Designing a minibinder for a Fluviispira AraC family regulator

The target is an AraC family transcriptional regulator from Fluviispira, possibly just one domain of it.

Target sequence: MNVIEMKTPKFLVGIETRTQNSLEIKGEGKIPALWNQFFNFFKIDKKISSDIYAIYSNYESDENGQYDYFIGYEIANPDKYLNGDSYVVKQIEVGTYSVISPINKISENVAYSTWQKIWRMNAKQLGGERLFHTDFEVYTNDKKNGQQSLVNIYLSLKK

Starting binder: ERFPEAVREFRRQGFELNEAMRRLARQFVAGASSGASEDEREFLFSVALHILMQMFRLRYRRR

Predicted structure:
Amino acid sequence: MNVIEMKTPKFLVGIETRTQNSLEIKGEGKIPALWNQFFNFFKIDKKISSDIYAIYSNYESDENGQYDYFIGYEIANPDKYLNGDSYVVKQIEVGTYSVISPINKISENVAYSTWQKIWRMNAKQLGGERLFHTDFEVYTNDKKNGQQSLVNIYLSLKK
Amino acid sequence: ERFPEAVREFRRQGFELNEAMRRLARQFVAGASSGASEDEREFLFSVALHILMQMFRLRYRRR
């Protein structure tokens, strides 16, 4: 666990849906379809990096309620996309975040097991109390020795 | 009583499941991978596999 301060906001463009874990669990979920749409139809120019962001936001309550789920890329200038109908412009706010990095297992589904650990952690273990405002996963193409985590999870914390 | 047998079967199916998920992940990104560099294709495949395994593991969560 590592606590960071996000001192400047991030702006992103992508696609979004509203869902909840109970729908995703019973196979009526929207997340797989959104990824399919992202992979096959979503294209933009001038992204800051090839990193893919999955963002949980607009929580109804906590992880047990509804939330918005977004997939997209970080961009420098969101103004170019504000008039588009096909895209959602998103912001990751300044604030305090707990960074949870899965360890040592490139070929396994570490994101799910990491979320299970997160749901069991208390505020001391996380480095603060969860805010449930904007949480996100960053998928990074880092080819150093093939031992790097594919994904890191960022949890917004209360001050 | 059913739990120990289910665990053994899950482990066997987990090996075959892993290969099935890899095949599905390749299909999932087939369009996006067209014309992409090998490095980009590997990245997209890894992300797709992660997402598919995440969704599969979510369905095995106890109620």

Every structure and binding outcome here is a prediction, with no measurement behind it.

The first mutant changes the binder's tail end: L to I at position 58, R to E at 59 and R to L at 61. L58 touches target E24, I25 and Y112, R59 hydrogen-bonds to the backbone of target K26, and R61 meets target W119. Relative to the running best, for now the starting design, the predicted interaction is neither stronger nor weaker. None of the new residues keeps a steady contact, so this end probably contributes little. The replacements are dropped.

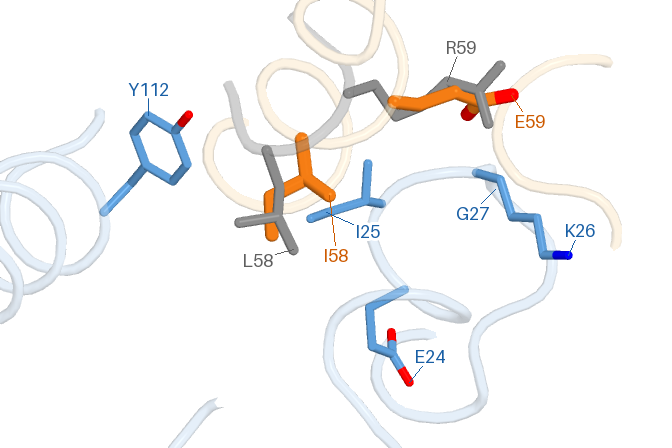
L58I and R59E near target E24, I25, K26 and Y112, with old side chains gray, new ones orange and target residues blue. Each close-up shows one of several predicted models, with close polar atoms joined by dashes; the discussion ignores those that don't recur across predictions.

Next comes F to R at position 43, in the binder's third helix, where the ring sits among target I52, Y139, T140, N141 and L150. This variant is predicted to bind far less avidly than the running best. It has no reliable modelled placement, plausibly because a charged side chain suits this largely nonpolar pocket poorly.

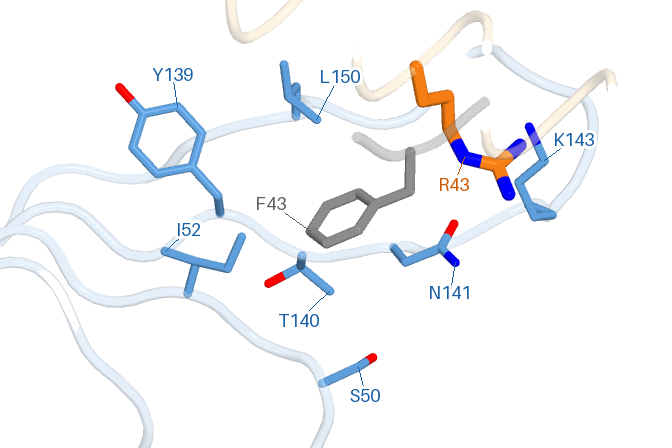
F43R laid onto the earlier pose, with target I52, Y139, T140, N141 and L150.

Along the same helix, a mutant pairs V to R at position 47 with R to F at 57. V47 rests against target W35, F39 and Y139, while R57 touches target N109 and Y112. As a result of the pair, predicted affinity falls sharply. Again the placement is uncertain. Burying a charge among aromatic rings is a likely cause, though R57F may share the blame.

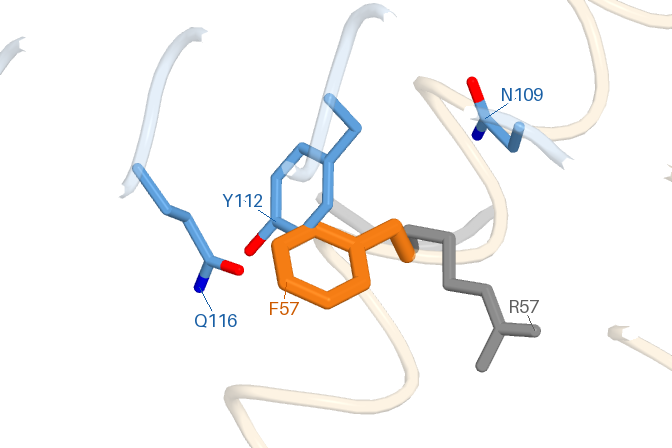
R57F laid onto the earlier pose, with target N109, Y112 and Q116.

The next replacements are A to D at position 32, which faces target F39 from the second helix, and R to M at 61, beside target W119. Against the running best, they are predicted to make a poorer binder. D32 only grazes target K43, and M61 has no lasting partner. Aspartate may be a poor neighbor for the target's ring, but its effect is not isolated.

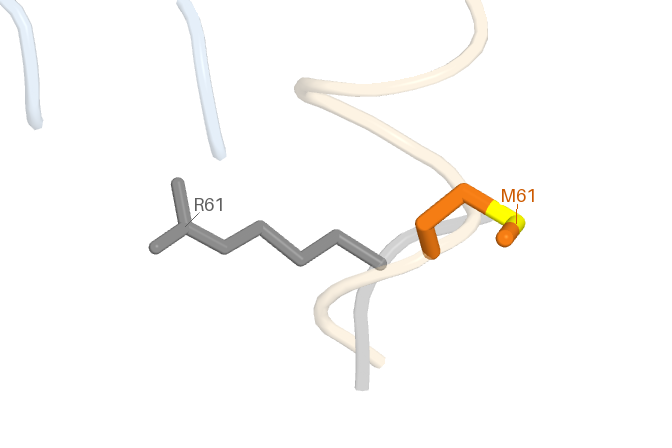
R61M, with the old binder laid onto the new pose and no target residue close enough to draw.

Another mutant combines R to Y at position 22, Q to S at 54 and R to L at 63. Only Q54 has a steady partner, target Y112. Relative to the running best, the modelled interaction is weaker. S54 hydrogen-bonds to the backbone of Y112, but the binder shifts, and its A32, S46 and M53 lose contacts. Those losses may outweigh the bond.

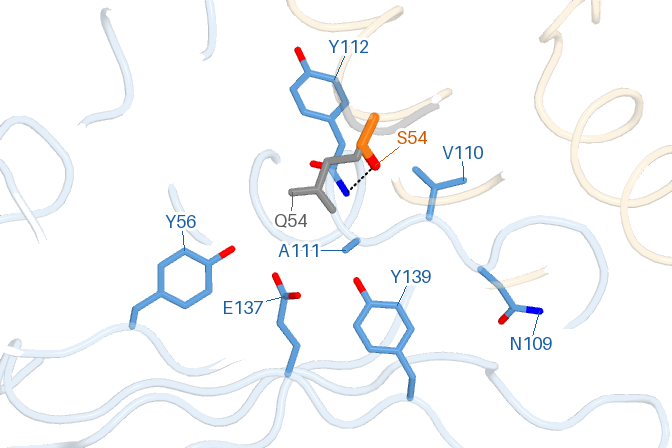
Q54S with target N109, V110, A111 and Y112.

Position 44, in the third helix, leans on target F39 and now goes from L to N. This variant is predicted to bind more avidly, and it becomes the running best. N44 still touches F39, but the binder settles differently. Its Q27 gains a backbone hydrogen bond to target N40, its E40 forms a salt bridge with target K47, and its V47 reaches target I52. Binder V29 and A32 leave F39, and E42 loses its bridge to target K143. The benefit seems to come from this rearrangement.

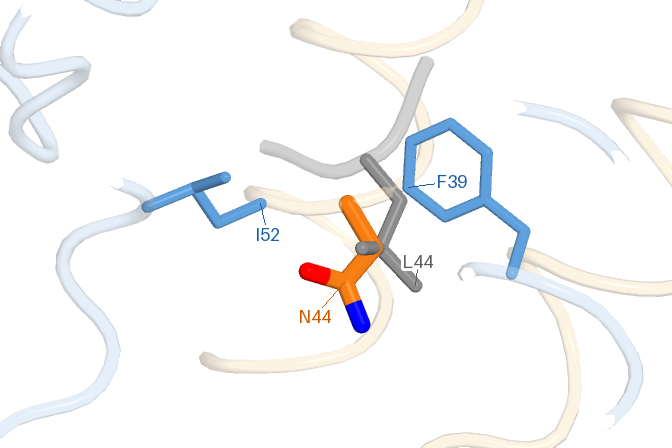
L44N with target F39 and I52.

On that background come E to R at position 5, which has no steady target contact, and Q to S at 27, which has the backbone bond to target N40. As a result, predicted affinity increases, and both are carried forward. S27 keeps that bond and adds hydrogen bonds to target N36 and N40. A short hydroxyl side chain plausibly suits these two amides, although R5 could also contribute.

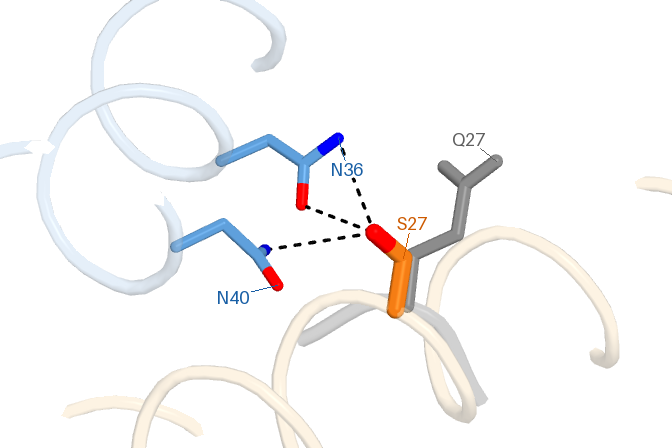
Q27S with target N36 and N40.

The following mutant has R to S at position 5, still without a target partner, and S to W at 34, where serine hydrogen-bonds to target K43. Against the running best, it is predicted to be a poorer binder. W34 lies against the lysine without that bond, and binder N44 loses target F39. Bulk may be a poor trade for the bond, though R5S could matter too.

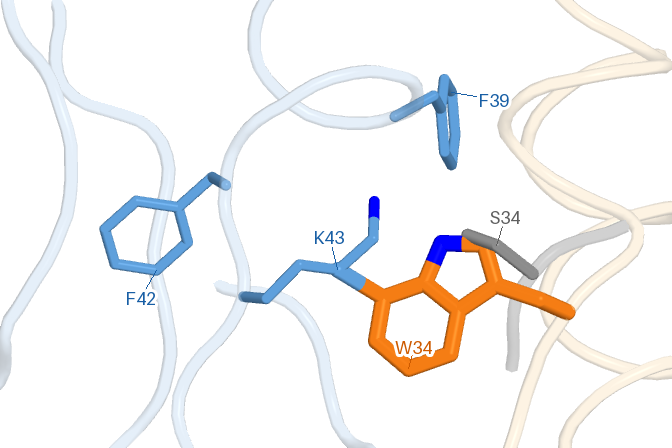
S34W with target F39, F42 and K43.

At position 55, a methionine touching target P32 goes from M to Q. Relative to the running best, this makes the predicted interaction weaker. Glutamine still meets the proline, but binder V47 loses target I52. The nonpolar proline ring probably favors methionine over an amide.

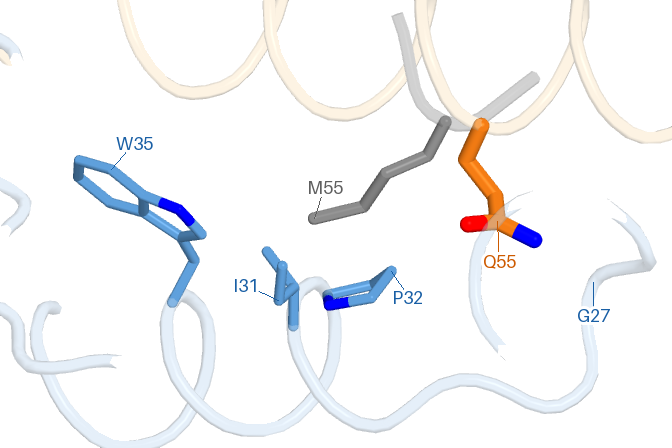
M55Q with target G27, I31, P32 and W35.

M to Q at position 55 returns with V to I at 47 and L to N at 58. The old residues touch, respectively, target P32, the cluster of target W35, F39, I52 and Y139, and target Y112. This variant is expected to bind far less avidly than the running best. The binder shifts, N58 only skims the target, and S27 loses bonds to target N36 and N40. The drop exceeds that of M55Q alone, suggesting a further cost from the other replacements or the combination.

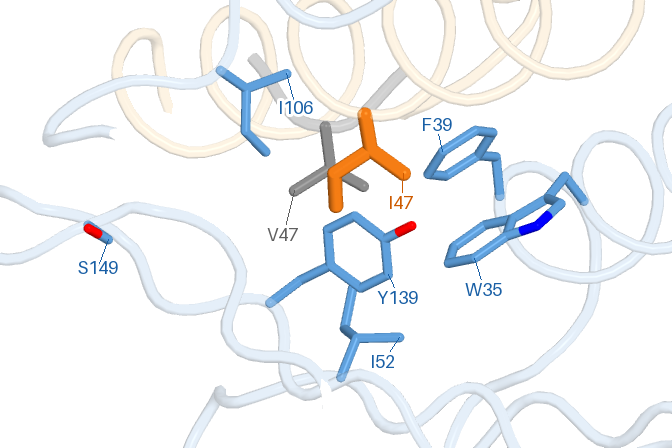
V47I with target W35, F39, I52 and Y139.

Back at position 43, the replacement is F to Y. The phenylalanine now contacts target S50, D51, I52, Y139, T140 and N141. As a result of the added hydroxyl, predicted affinity decreases steeply. Y43 hydrogen-bonds to the backbone of Y139 but gives up S50, D51 and I52. The pocket apparently has little tolerance for a polar tip.

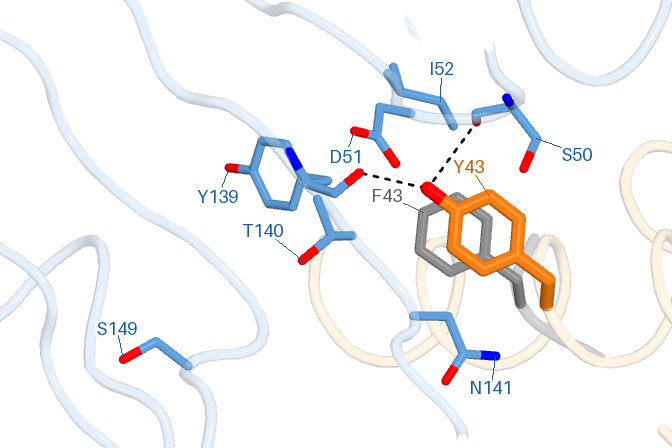
F43Y with target S50, D51, I52, Y139, T140 and N141.

Next are D to T at position 39, which forms a salt bridge with target K143, and I to F at 51, which sits against target W35 and Y139. Against the running best, the pair is predicted to leave a much poorer binder. Neutral T39 cannot keep the bridge, and F51 trades Y139 for target P32. Lost charge pairing, extra bulk or both could be responsible.

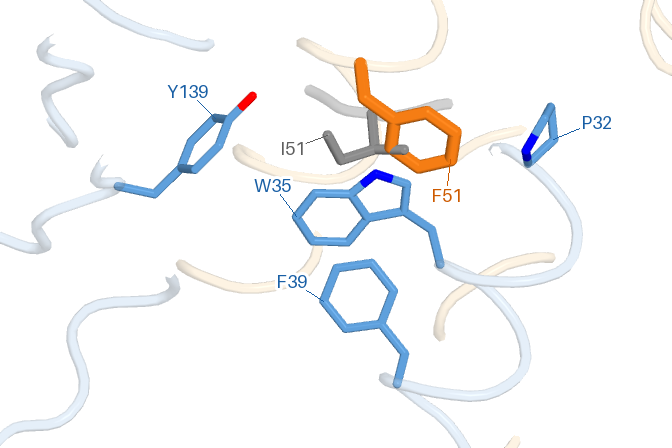
I51F with target P32, W35, F39 and Y139.

Another pair is N to Q at position 44, against target F39, and R to K at 62, which has no steady partner. Relative to the running best, the modelled interaction is far weaker. Q44 still touches F39, but the binder moves, S27 loses bonds to target N36 and N40, and binder F28 leaves F39. The longer amide may disturb the seating that asparagine allows, although K62 is not ruled out.

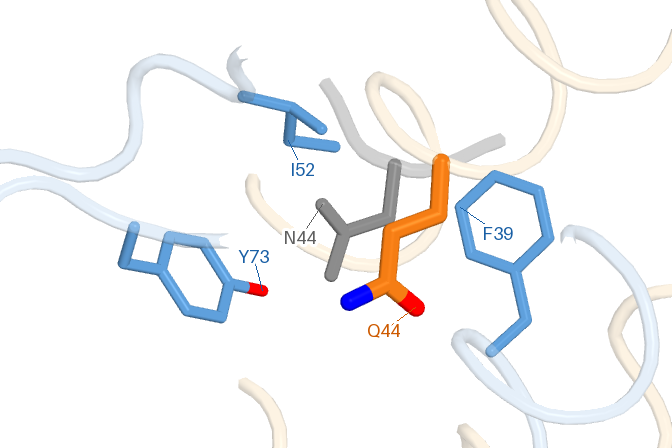
N44Q with target F39, I52 and Y73.

Now A to Y at position 30, which just brushes target N40, accompanies F to Q at 43, in the pocket by target I52 and Y139. This variant is predicted to bind far less avidly than the running best. Y30 gains nothing, while Q43, like tyrosine, bonds to the backbone of Y139 and loses target S50, D51 and I52. This again suggests that a hydrogen bond cannot make up for phenylalanine's fit.

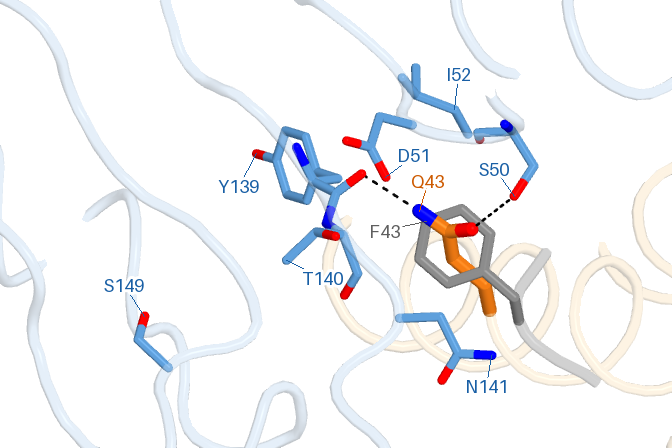
F43Q with target S50, D51, I52, Y139, T140 and N141.

Position 19, in the second helix and without steady target contact, goes from E to P. As a result, predicted affinity holds, and the running best stays. Proline makes no lasting contact either, and the helix seems to tolerate it here.

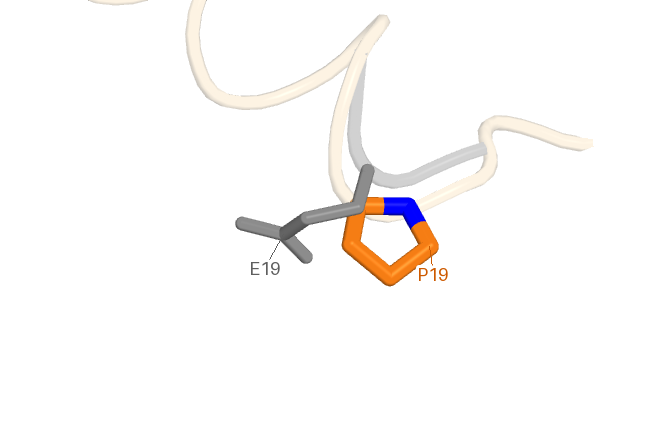
E19P, with no target residue close enough to draw.

The next mutant has S to Q at position 46, which hydrogen-bonds to the backbone of target Q148, and I to V at 51, against target W35 and Y139. Against the running best, it is predicted to leave binding about unchanged, and it is set aside. Q46 loses the bond, and V51 keeps only W35. Neither lost contact appears essential.

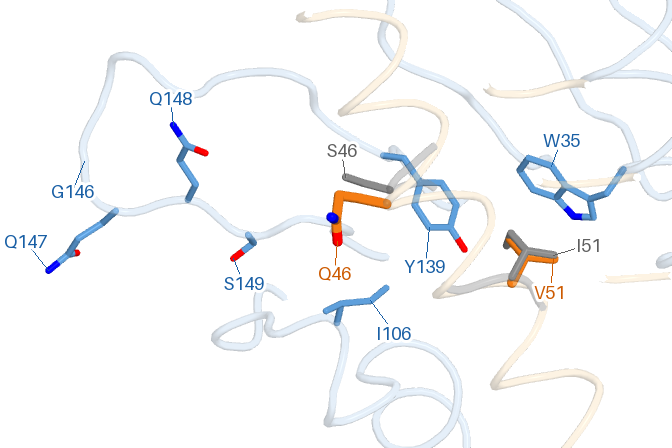
S46Q and I51V with target W35, I106, Y139 and Q148.

V to I at position 47, amid target W35, F39, I52 and Y139, now comes with R to Q at 63, which has no steady partner. Relative to the running best, the predicted interaction is neither stronger nor weaker, so neither is kept. I47 loses I52 but retains the three aromatics, which seem to accept its extra carbon.

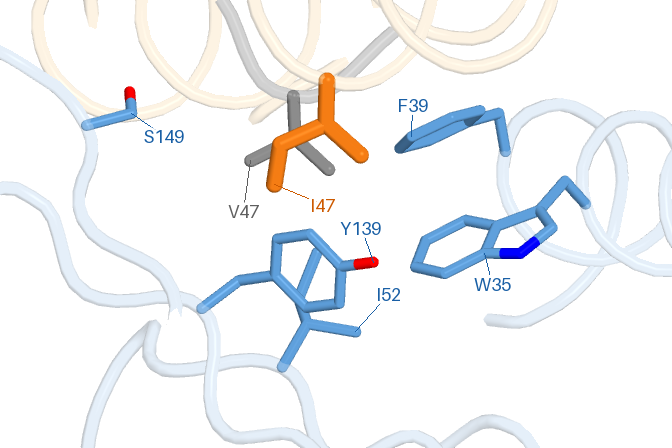
V47I with target W35, F39, I52 and Y139.

V to I at position 47 is then tried alone, in the same cluster. This variant is expected to bind about as well as the running best, which stays. I47 again keeps the aromatics, while binder H50 gains target N109 and Q54 loses its bond to the backbone of target Y112. Isoleucine alone is thus unlikely to explain the large drop seen with M55Q and L58N.

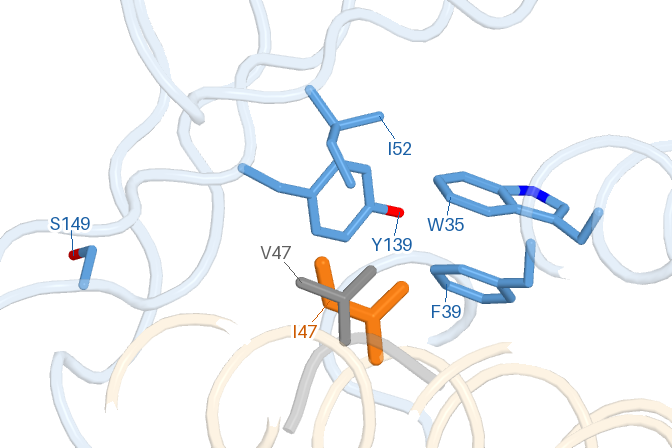
V47I on its own, with target W35, F39, I52 and Y139.

V to I at position 47 next joins S to A at 46 and Q to T at 54. S46 and Q54 hydrogen-bond to the backbones of target Q148 and Y112, respectively. As a result of the three, predicted affinity increases, making this the running best. Both bonds go, but I47 adds target L150, T54 nestles against target N109 and Y112, and binder R57 gains a salt bridge with target E108. Smaller side chains may let the helix sit more snugly. Since I47 alone changes little, the gain probably needs A46, T54 or the combination.

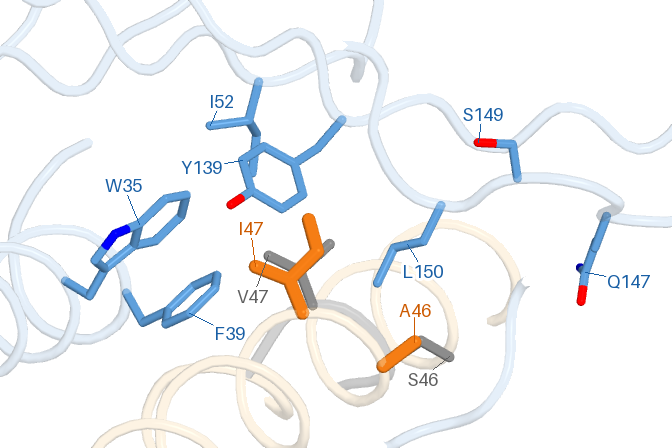
V47I and S46A with target W35, F39, Y139 and L150.

That mutant is the best overall. It carries E5R, Q27S, L44N, S46A, V47I and Q54T, and is predicted to bind far better than the starting design.

Final binder: ERFPRAVREFRRQGFELNEAMRRLARSFVAGASSGASEDEREFNFAIALHILMTMFRLRYRRR

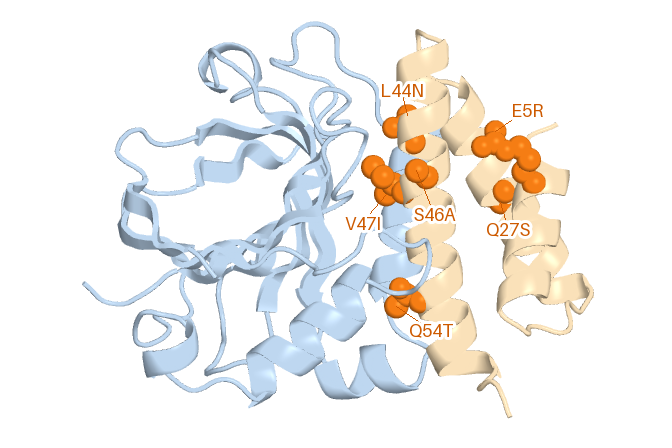
The final complex, with the target pale blue, the binder pale orange and side chains that differ from the start as orange spheres.

The predictions favor a binder whose third helix lays nonpolar side chains along the target's aromatic surface. They most clearly favor phenylalanine at position 43, by target I52 and Y139, followed by valine or isoleucine at 47 against target W35, F39 and Y139, a modest aliphatic residue at 51, and methionine at 55 against target P32. Asparagine is preferred at 44, apparently for how it seats the binder.

Around that core, with less certainty because the replacements come in groups, the predictions favor serines at 27 and 34 for target N36, N40 and K43, alanine at 46 and threonine at 54. The best model also pairs binder D39, E40 and R57 with target K143, K47 and E108. The things to avoid are charged or polar side chains at 43, glutamine at 55 and, more tentatively, arginine at 47 and extra bulk at 34, 44 or 51.